# Editing a minibinder against serine acetyltransferase

The target is serine acetyltransferase, the enzyme that acetylates serine on the way to cysteine.

Target sequence: MIIPYNQHHPFVRDSVFVAPGAYLIGDVTIGEESTIWFNTVLRGDEDAITIGEKCSIQDNSTIHLFKNCPVVVEDEVTVGHNVILHGCKIGKRSIIGMGSTILDHVEIGEECIIGANTLIPQGKKIPSRSLVVGSPGKIVREITAKDLELIQLSIDTYVQKGKDFKQILKK

The starting design is an 80-residue helical minibinder: GKSREEKKEDIQIIREILKYDFPDVFDEETMEILLERAEDVVEIFEDDEDEEEGEEALRRFDELLEERIERERRRRRRRR

Here is the predicted structure of the unmutated complex.
């Protein structure tokens, strides 16, 4: 469901898949081949939400923010199920593991893996190529070449799933 | 280097990442094999066996994971 708010209309490119039960509200921009999955809420009612290309924002995730604390999800980011992104920036080709919570003014670098059920407290800056787990999140190692290959496979999987589900739901 | 306990923790983290951060990358059979082999490595580090056996098991697991990633990449190229 796409809902304008305060003269801001969600801008969704033609190649984007938006699943039933998803809500896109207000100042939301979503790049090509990105996917927004079931029951996910993107509420850009106090500032902007920008989603890059080939991102997946998976089932039951919530993206919100405060004024002057926009959310930026850069290209090729995988956001797992039941994730909360609140007022943060996620660098390209990173993965936010299912159940994680990323709070205001957090900056996640490029090519990071945030493990399942991780909490990143407000204001933290996670360097590029970090593997982070726990609550609160701790860097436990650097990202390897194998990790980068897994990240790419995840990106490609969800781009294809978006195309598949668009076809299935066009009946 | 890393202690025995730290190496055990590393493989436990890899096991969780495969299961929960990359659940859709491999088919069910491949994922089961990877998770089982990772658990085998954890069990070796939990026993009172020497560190060399655990490191060999880790090396074999790393090789298996790399092979399965490449196999999946080839499979997807054939679909294009």
């Amino acid at each position: 469901m796409i809902i304008p708010y305060n003269q801001h209309h969600p801008f969704v490119r033609d190649s984007v898949f938006v699943a039933p039960g998803a809500y896109l509200i207000g100042d939301v921009t979503i790049g090509e081949e990105s996917t927004i999955w079931f029951n996910t809420v993107l509420r850009g009612d106090e500032d902007a939400i920008t989603i890059g290309e080939k991102c997946s924002i998976q089932d039951n995730s919530t993206i919100h923010l405060f004024k002057n604390c926009p959310v930026v999800v850069e290209d090729e980011v995988t956001v797992g199920h039941n994730v909360i992104l609140h007022g943060c920036k996620i660098g390209k080709r990173s993965i936010i593991g299912m159940g994680s919570t990323i709070l205001d003014h957090v900056e996640i670098g490029e090519e990071c893996i945030i493990g399942a059920n991780t909490l990143i407290p407000q204001g933290k800056k996670i360097p590029s190529r970090s593997l982070v787990v726990g609550s609160p999140g701790k860097i436990v190692r650097e990202i390897t070449a194998k990790d980068l290959e897994l990240i790419q496979l995840s990106i490609d999987t969800y781009v294809q799933k978006g195309k598949d589900f668009k076809q299935i739901l066009k009946k | 280097g890393k202690s025995r306990e730290e190496k055990k923790e590393d493989i436990q983290i890899i096991r969780e990442i495969l299961k929960y951060d990359f659940p859709d990358v491999f088919d069910e059979e491949t994922m089961e094999i990877l998770l089982e082999r990772a658990e085998d490595v954890v069990e070796i580090f939990e026993d009172d066996e020497d560190e060399e056996e655990g490191e060999e098991a880790l090396r074999r697991f790393d090789e298996l994971l790399e092979e399965r990633i490449e196999r999946e990449r080839r499979r997807r190229r054939r679909r294009r």

The site on the target includes a helical stretch where hydrophobic Leu150, Ile151 and Leu153 lie among charged residues such as Lys146, Glu149 and Asp156. Target loops contribute Ile95, Met98, Ile113 and Ala116, and strands add Leu131, Val140 and Arg141.

All structures and binding outcomes here are predicted by a model, not measured in an assay. Each variant is made from the current lead, the best design so far.

1. The edit p.Phe22Trp is expected to hurt greatly. In the starting design, binder Phe22 reaches from a loop to nestle among target Ile95, Ile113, Leu150, Ile151 and Ser154. With tryptophan, the binder cannot be placed reliably. This mostly hydrophobic pocket probably has too little room for the larger ring.

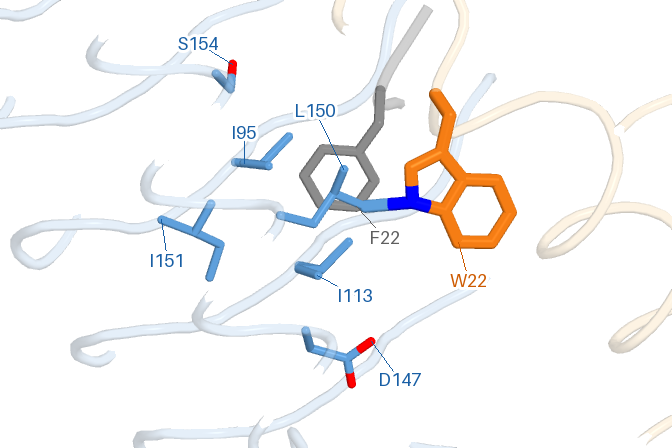
The edit p.Phe22Trp, with the old side chain in gray, the new one in orange and target residues, including Ile95, Ile113 and Leu150, in blue. Here and below, any dashes link polar atoms that lie close in one sampled model; a bond that most other predictions lack is treated as absent in the text.

2. With p.Arg76Met, the design is expected to be a much weaker binder. Arg76, in the binder's third helix, rests against target Leu153 and hydrogen-bonds to its backbone and to Thr157. Methionine cannot supply those bonds, but no dependable complex is predicted, so it is unclear whether their loss is the cause.

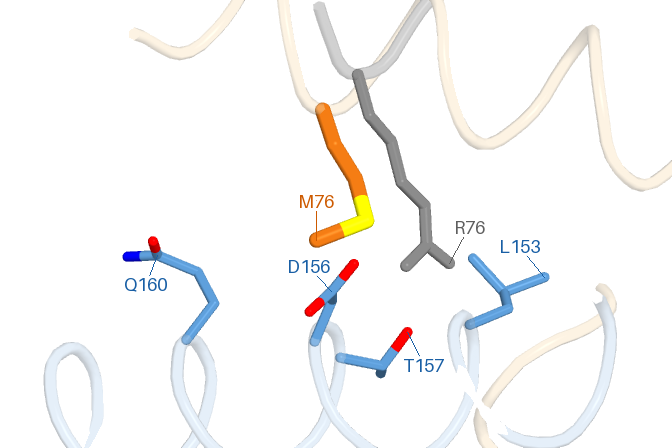
The edit p.Arg76Met beside target Leu153, Asp156, Thr157 and Gln160.

3. A variant combining p.Leu65Gln and p.Ile69Met is far inferior by the score. In the binder's third helix, Leu65 leans on target Lys146, while Ile69 lies against Lys146, Glu149 and Leu150. The variant's placement is uncertain. Added polarity or altered shape could disrupt this patch, and neither edit can be singled out.

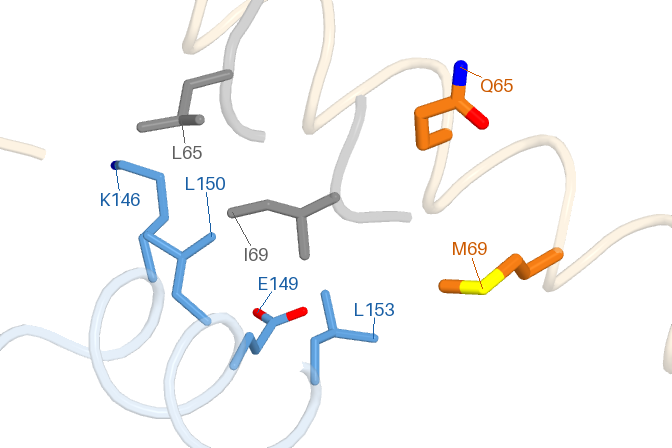
The edits p.Leu65Gln and p.Ile69Met, laid onto the earlier design's pose, with target Lys146, Glu149, Leu150 and Leu153.

4. On its own, p.Ile69Asn is expected to hurt badly. Binder Ile69 offers a nonpolar surface to target Lys146, Glu149 and Leu150, and with asparagine no trustworthy arrangement emerges. Burying an amide without hydrogen-bond partners is costly, which may explain the result. The starting design remains the current lead.

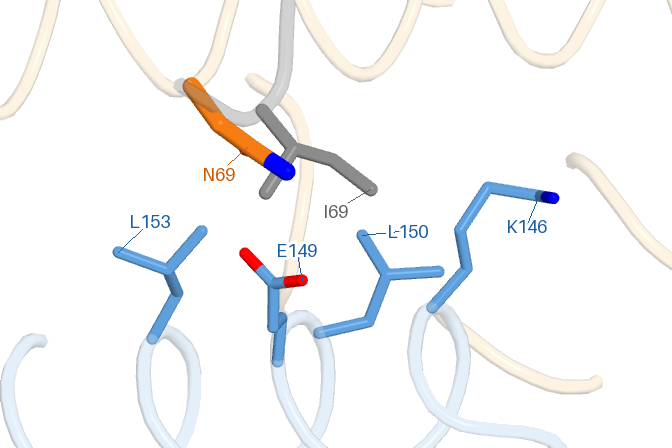
The edit p.Ile69Asn, laid onto the earlier design's pose, with target Lys146, Glu149, Leu150 and Leu153.

5. The variant with p.Asp48Thr and p.Arg76Leu is expected to be a stronger binder and becomes the current lead. Binder position 48, in a loop, has no lasting target contact before or after. Leu76 exchanges arginine's interactions with target Leu153 and Thr157 for packing against Asp156. Binder Ile69 now reaches target Leu153, and binder Arg79 meets Gln160 and forms a salt bridge with Asp164. Meanwhile, binder Ile13 and Tyr20 lose their packing on target Val140 and Met98, respectively. The third helix may sit more favorably, though the two edits' effects cannot be separated.

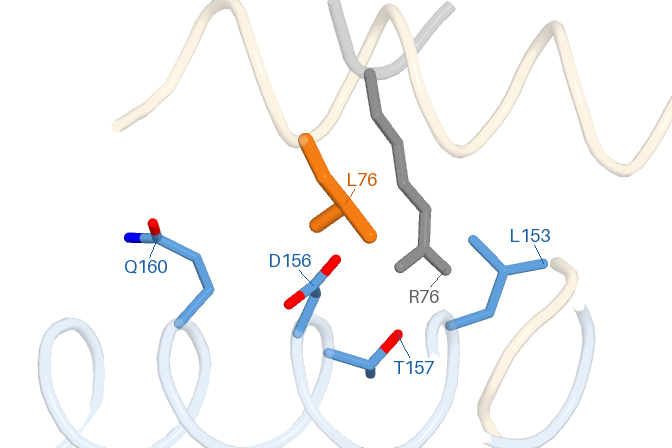
The edit p.Arg76Leu beside target Leu153, Asp156, Thr157 and Gln160.

6. Together, p.Leu18Tyr and p.Arg79Asp are expected to hurt severely. In the binder's first helix, Tyr18 keeps leucine's contact with target Leu150. Binder Asp79 only grazes target Gln160 and loses the salt bridge to Asp164. Reversing a charge near an acidic partner is a plausible cost, but the bulkier tyrosine could also contribute.

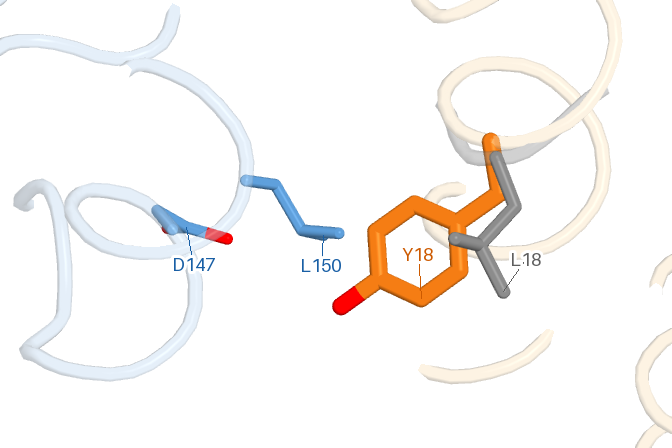
The edit p.Leu18Tyr beside target Asp147 and Leu150.

7. The p.Ile14Met variant is superior by the score and is carried forward as the current lead. Ile14, in the binder's first helix, just brushes target Arg141. Methionine also reaches Asp147 and Leu150, all lightly, and neighboring binder Ile13 regains target Val140. The flexible, unbranched side chain may let the helix settle, although such faint contacts explain little.

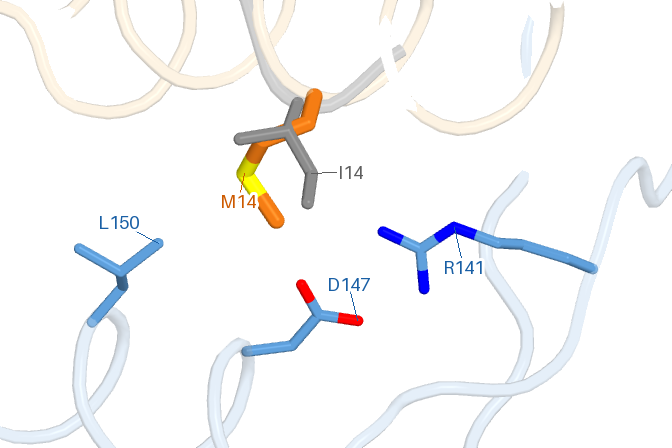
The edit p.Ile14Met beside target Arg141, Asp147 and Leu150.

8. Pairing p.Arg59Glu with p.Arg73Met is expected to make little difference, and neither is kept. Both lie in the binder's third helix, where position 59 has no persistent target contact with either residue. Arg73 forms a salt bridge with target Glu149, whereas Met73 lies against Glu149 and Leu153. The new packing may offset the lost charge pair.

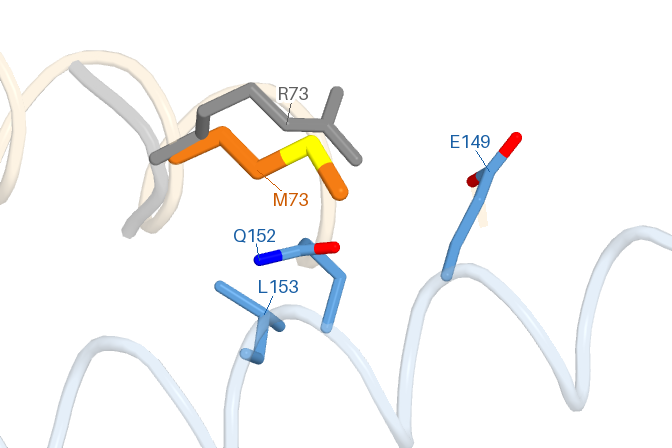
The edit p.Arg73Met beside target Glu149, Gln152 and Leu153.

9. With p.Leu18Trp and p.Leu65Tyr, the design is expected to be a far weaker binder. Binder Leu18 and Leu65 sit against target Leu150 and Lys146, respectively, but their replacements only skim the surface. Binder Ile69 also loses target Glu149 and Leu150, and binder Glu72 loses Leu153. One or both rings may wedge the surfaces apart, and a new salt bridge from binder Asp10 to target Arg141 does not make up for it.

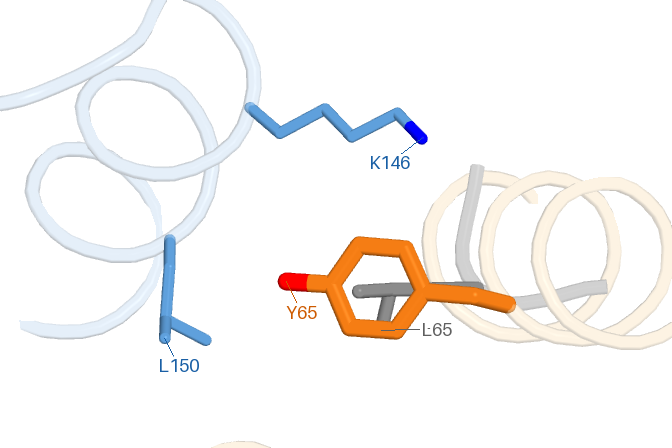
The edit p.Leu65Tyr beside target Lys146 and Leu150.

10. By the score, p.Tyr20His is about level with the current lead, which stays. Either ring at this position in the binder's first helix makes only glancing contact with target Met98 and Ala116, suggesting that it contributes little.

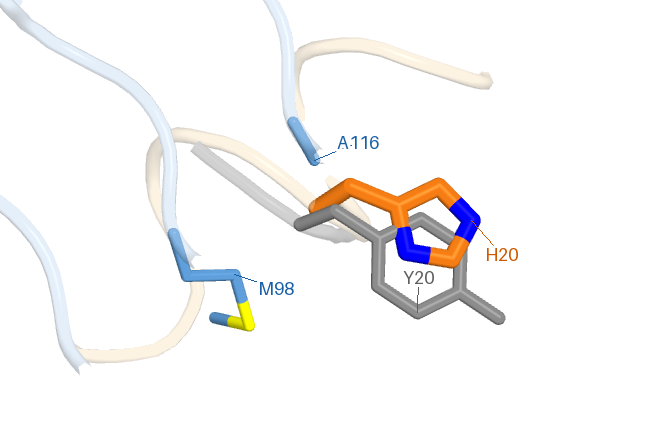
The edit p.Tyr20His beside target Met98 and Ala116.

11. The edit p.Phe26Val is expected to hurt greatly. From a binder loop, Phe26 covers target Leu150 and Leu153, while valine holds no consistent contact. Valine is hydrophobic too, but apparently lacks the reach that this patch needs.

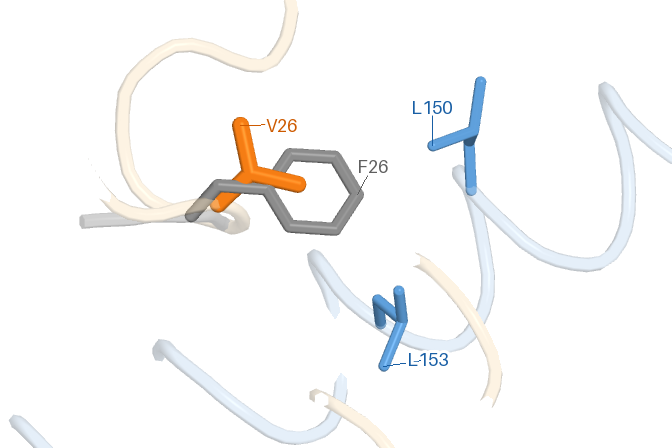
The edit p.Phe26Val beside target Leu150 and Leu153.

12. Tried alone, p.Arg73Met is expected neither to help nor to hurt appreciably, and is set aside. The binder again gives up its salt bridge to target Glu149, with methionine lying along Glu149, Gln152 and Leu153. That charge pair appears replaceable.

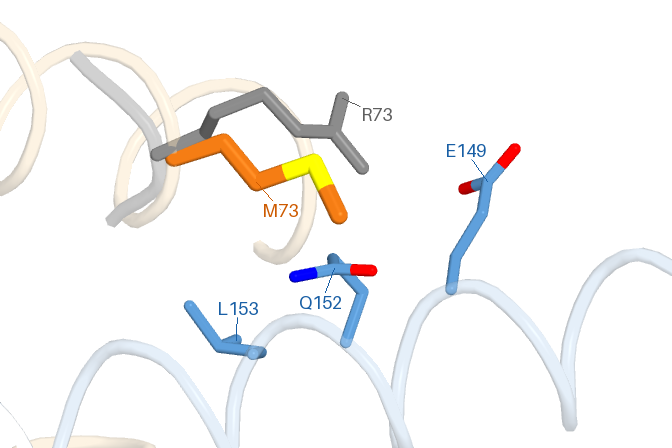
The edit p.Arg73Met with target Glu149, Gln152 and Leu153.

13. The p.Arg73Gln variant is comparable by the score, leaving the current lead in place. Binder Gln73 touches target Leu153 instead of pairing with Glu149. Charged, nonpolar and neutral polar side chains thus all seem acceptable here.

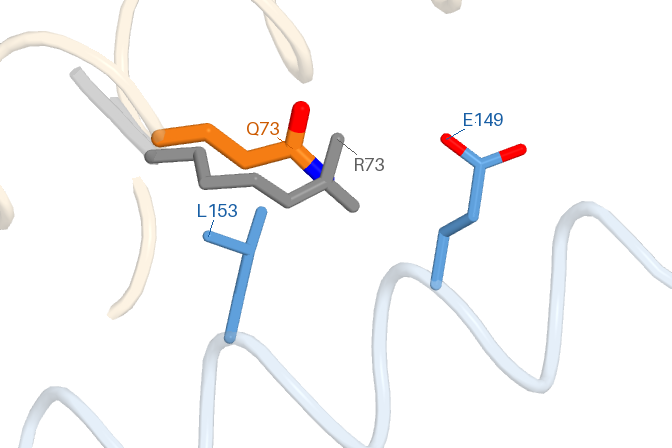
The edit p.Arg73Gln beside target Glu149 and Leu153.

14. Combining p.Glu53Val and p.Arg73Met leaves predicted binding about the same, so neither is adopted. Position 53, in the binder's third helix, has no stable target contact in either form. Binder Met73 trades the salt bridge to target Glu149 for contact with Gln152 and Leu153, apparently an even exchange.

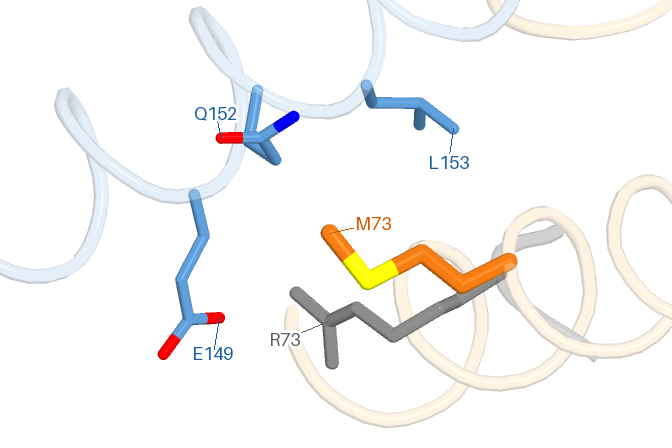
The edit p.Arg73Met near target Glu149, Gln152 and Leu153.

15. The edit p.Glu72Met is expected to be roughly neutral and is not retained. Both side chains extend from the binder's third helix to target Leu153. Glutamate's nonpolar stem may already supply what this contact needs.

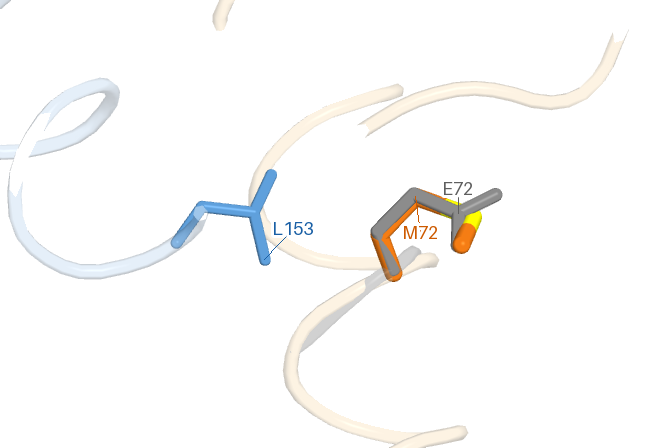
The edit p.Glu72Met beside target Leu153.

16. With p.Arg80Gln, the design is expected to bind about as well as the current lead, which stands. The binder's last residue loses a faint touch on target Asp156. Chain ends are often mobile, so probably little is at stake.

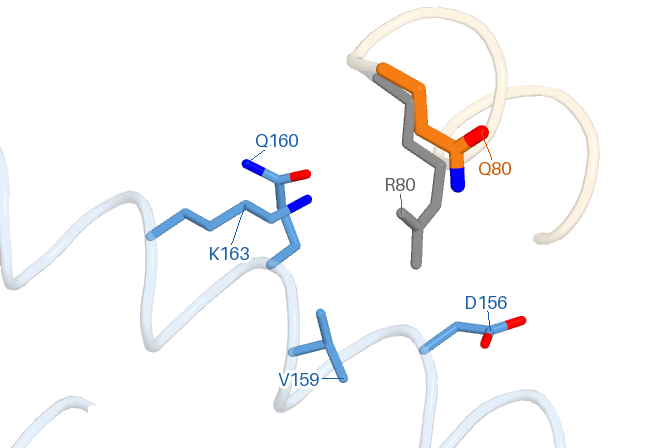
The edit p.Arg80Gln with target Asp156, Val159, Gln160 and Lys163.

17. The p.Leu76Val variant is inferior by the score and is dropped. Binder Val76 meets target Asp156 just as leucine does, so that contact does not explain the decline. Valine's shorter reach or lower preference for helices might.

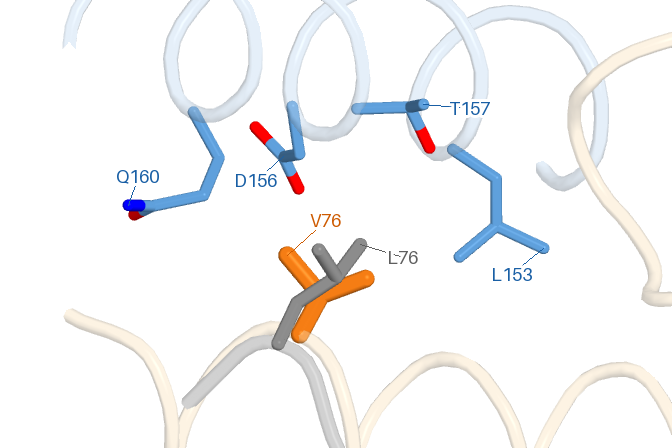
The edit p.Leu76Val beside target Leu153, Asp156, Thr157 and Gln160.

The best design overall is variant 7, which carries p.Ile14Met, p.Asp48Thr and p.Arg76Leu. It is expected to be a stronger binder than the starting design, and its interface is predicted with confidence.

Final sequence: GKSREEKKEDIQIMREILKYDFPDVFDEETMEILLERAEDVVEIFEDTEDEEEGEEALRRFDELLEERIERERRRLRRRR

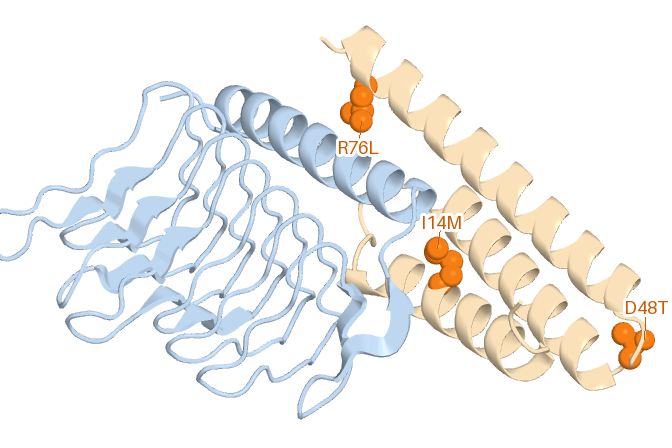
The final complex, with the target in pale blue, the binder in pale orange and the side chains from p.Ile14Met, p.Asp48Thr and p.Arg76Leu as orange spheres.

For this target, the predictions favor closely fitted hydrophobic side chains around its Leu150 and Leu153. On the binder, that means phenylalanine at 22 for the pocket by target Ile95 and Ile113, phenylalanine at 26 for reach, and isoleucine at 69. Leucines at 18 and 65 complete the patch, though they are changed only alongside other edits. Methionine is preferred to isoleucine at 14, and leucine to valine at 76.

Polar contacts border this patch in the final model. Binder Asp21 hydrogen-bonds to the backbone of target Ala116, and binder Asp24 to target Tyr158. Binder Glu66, Arg73 and Arg79 pair with target Lys146, Glu149 and Asp164, respectively. Binder positions 20, 72, 73 and 80 tolerate the replacements tried, without gain.

The predictions argue against tryptophan at binder position 22, valine at 26, asparagine at 69 and methionine at 76. Less directly, they also discourage bulky aromatics at 18 and 65 and an acidic residue at 79.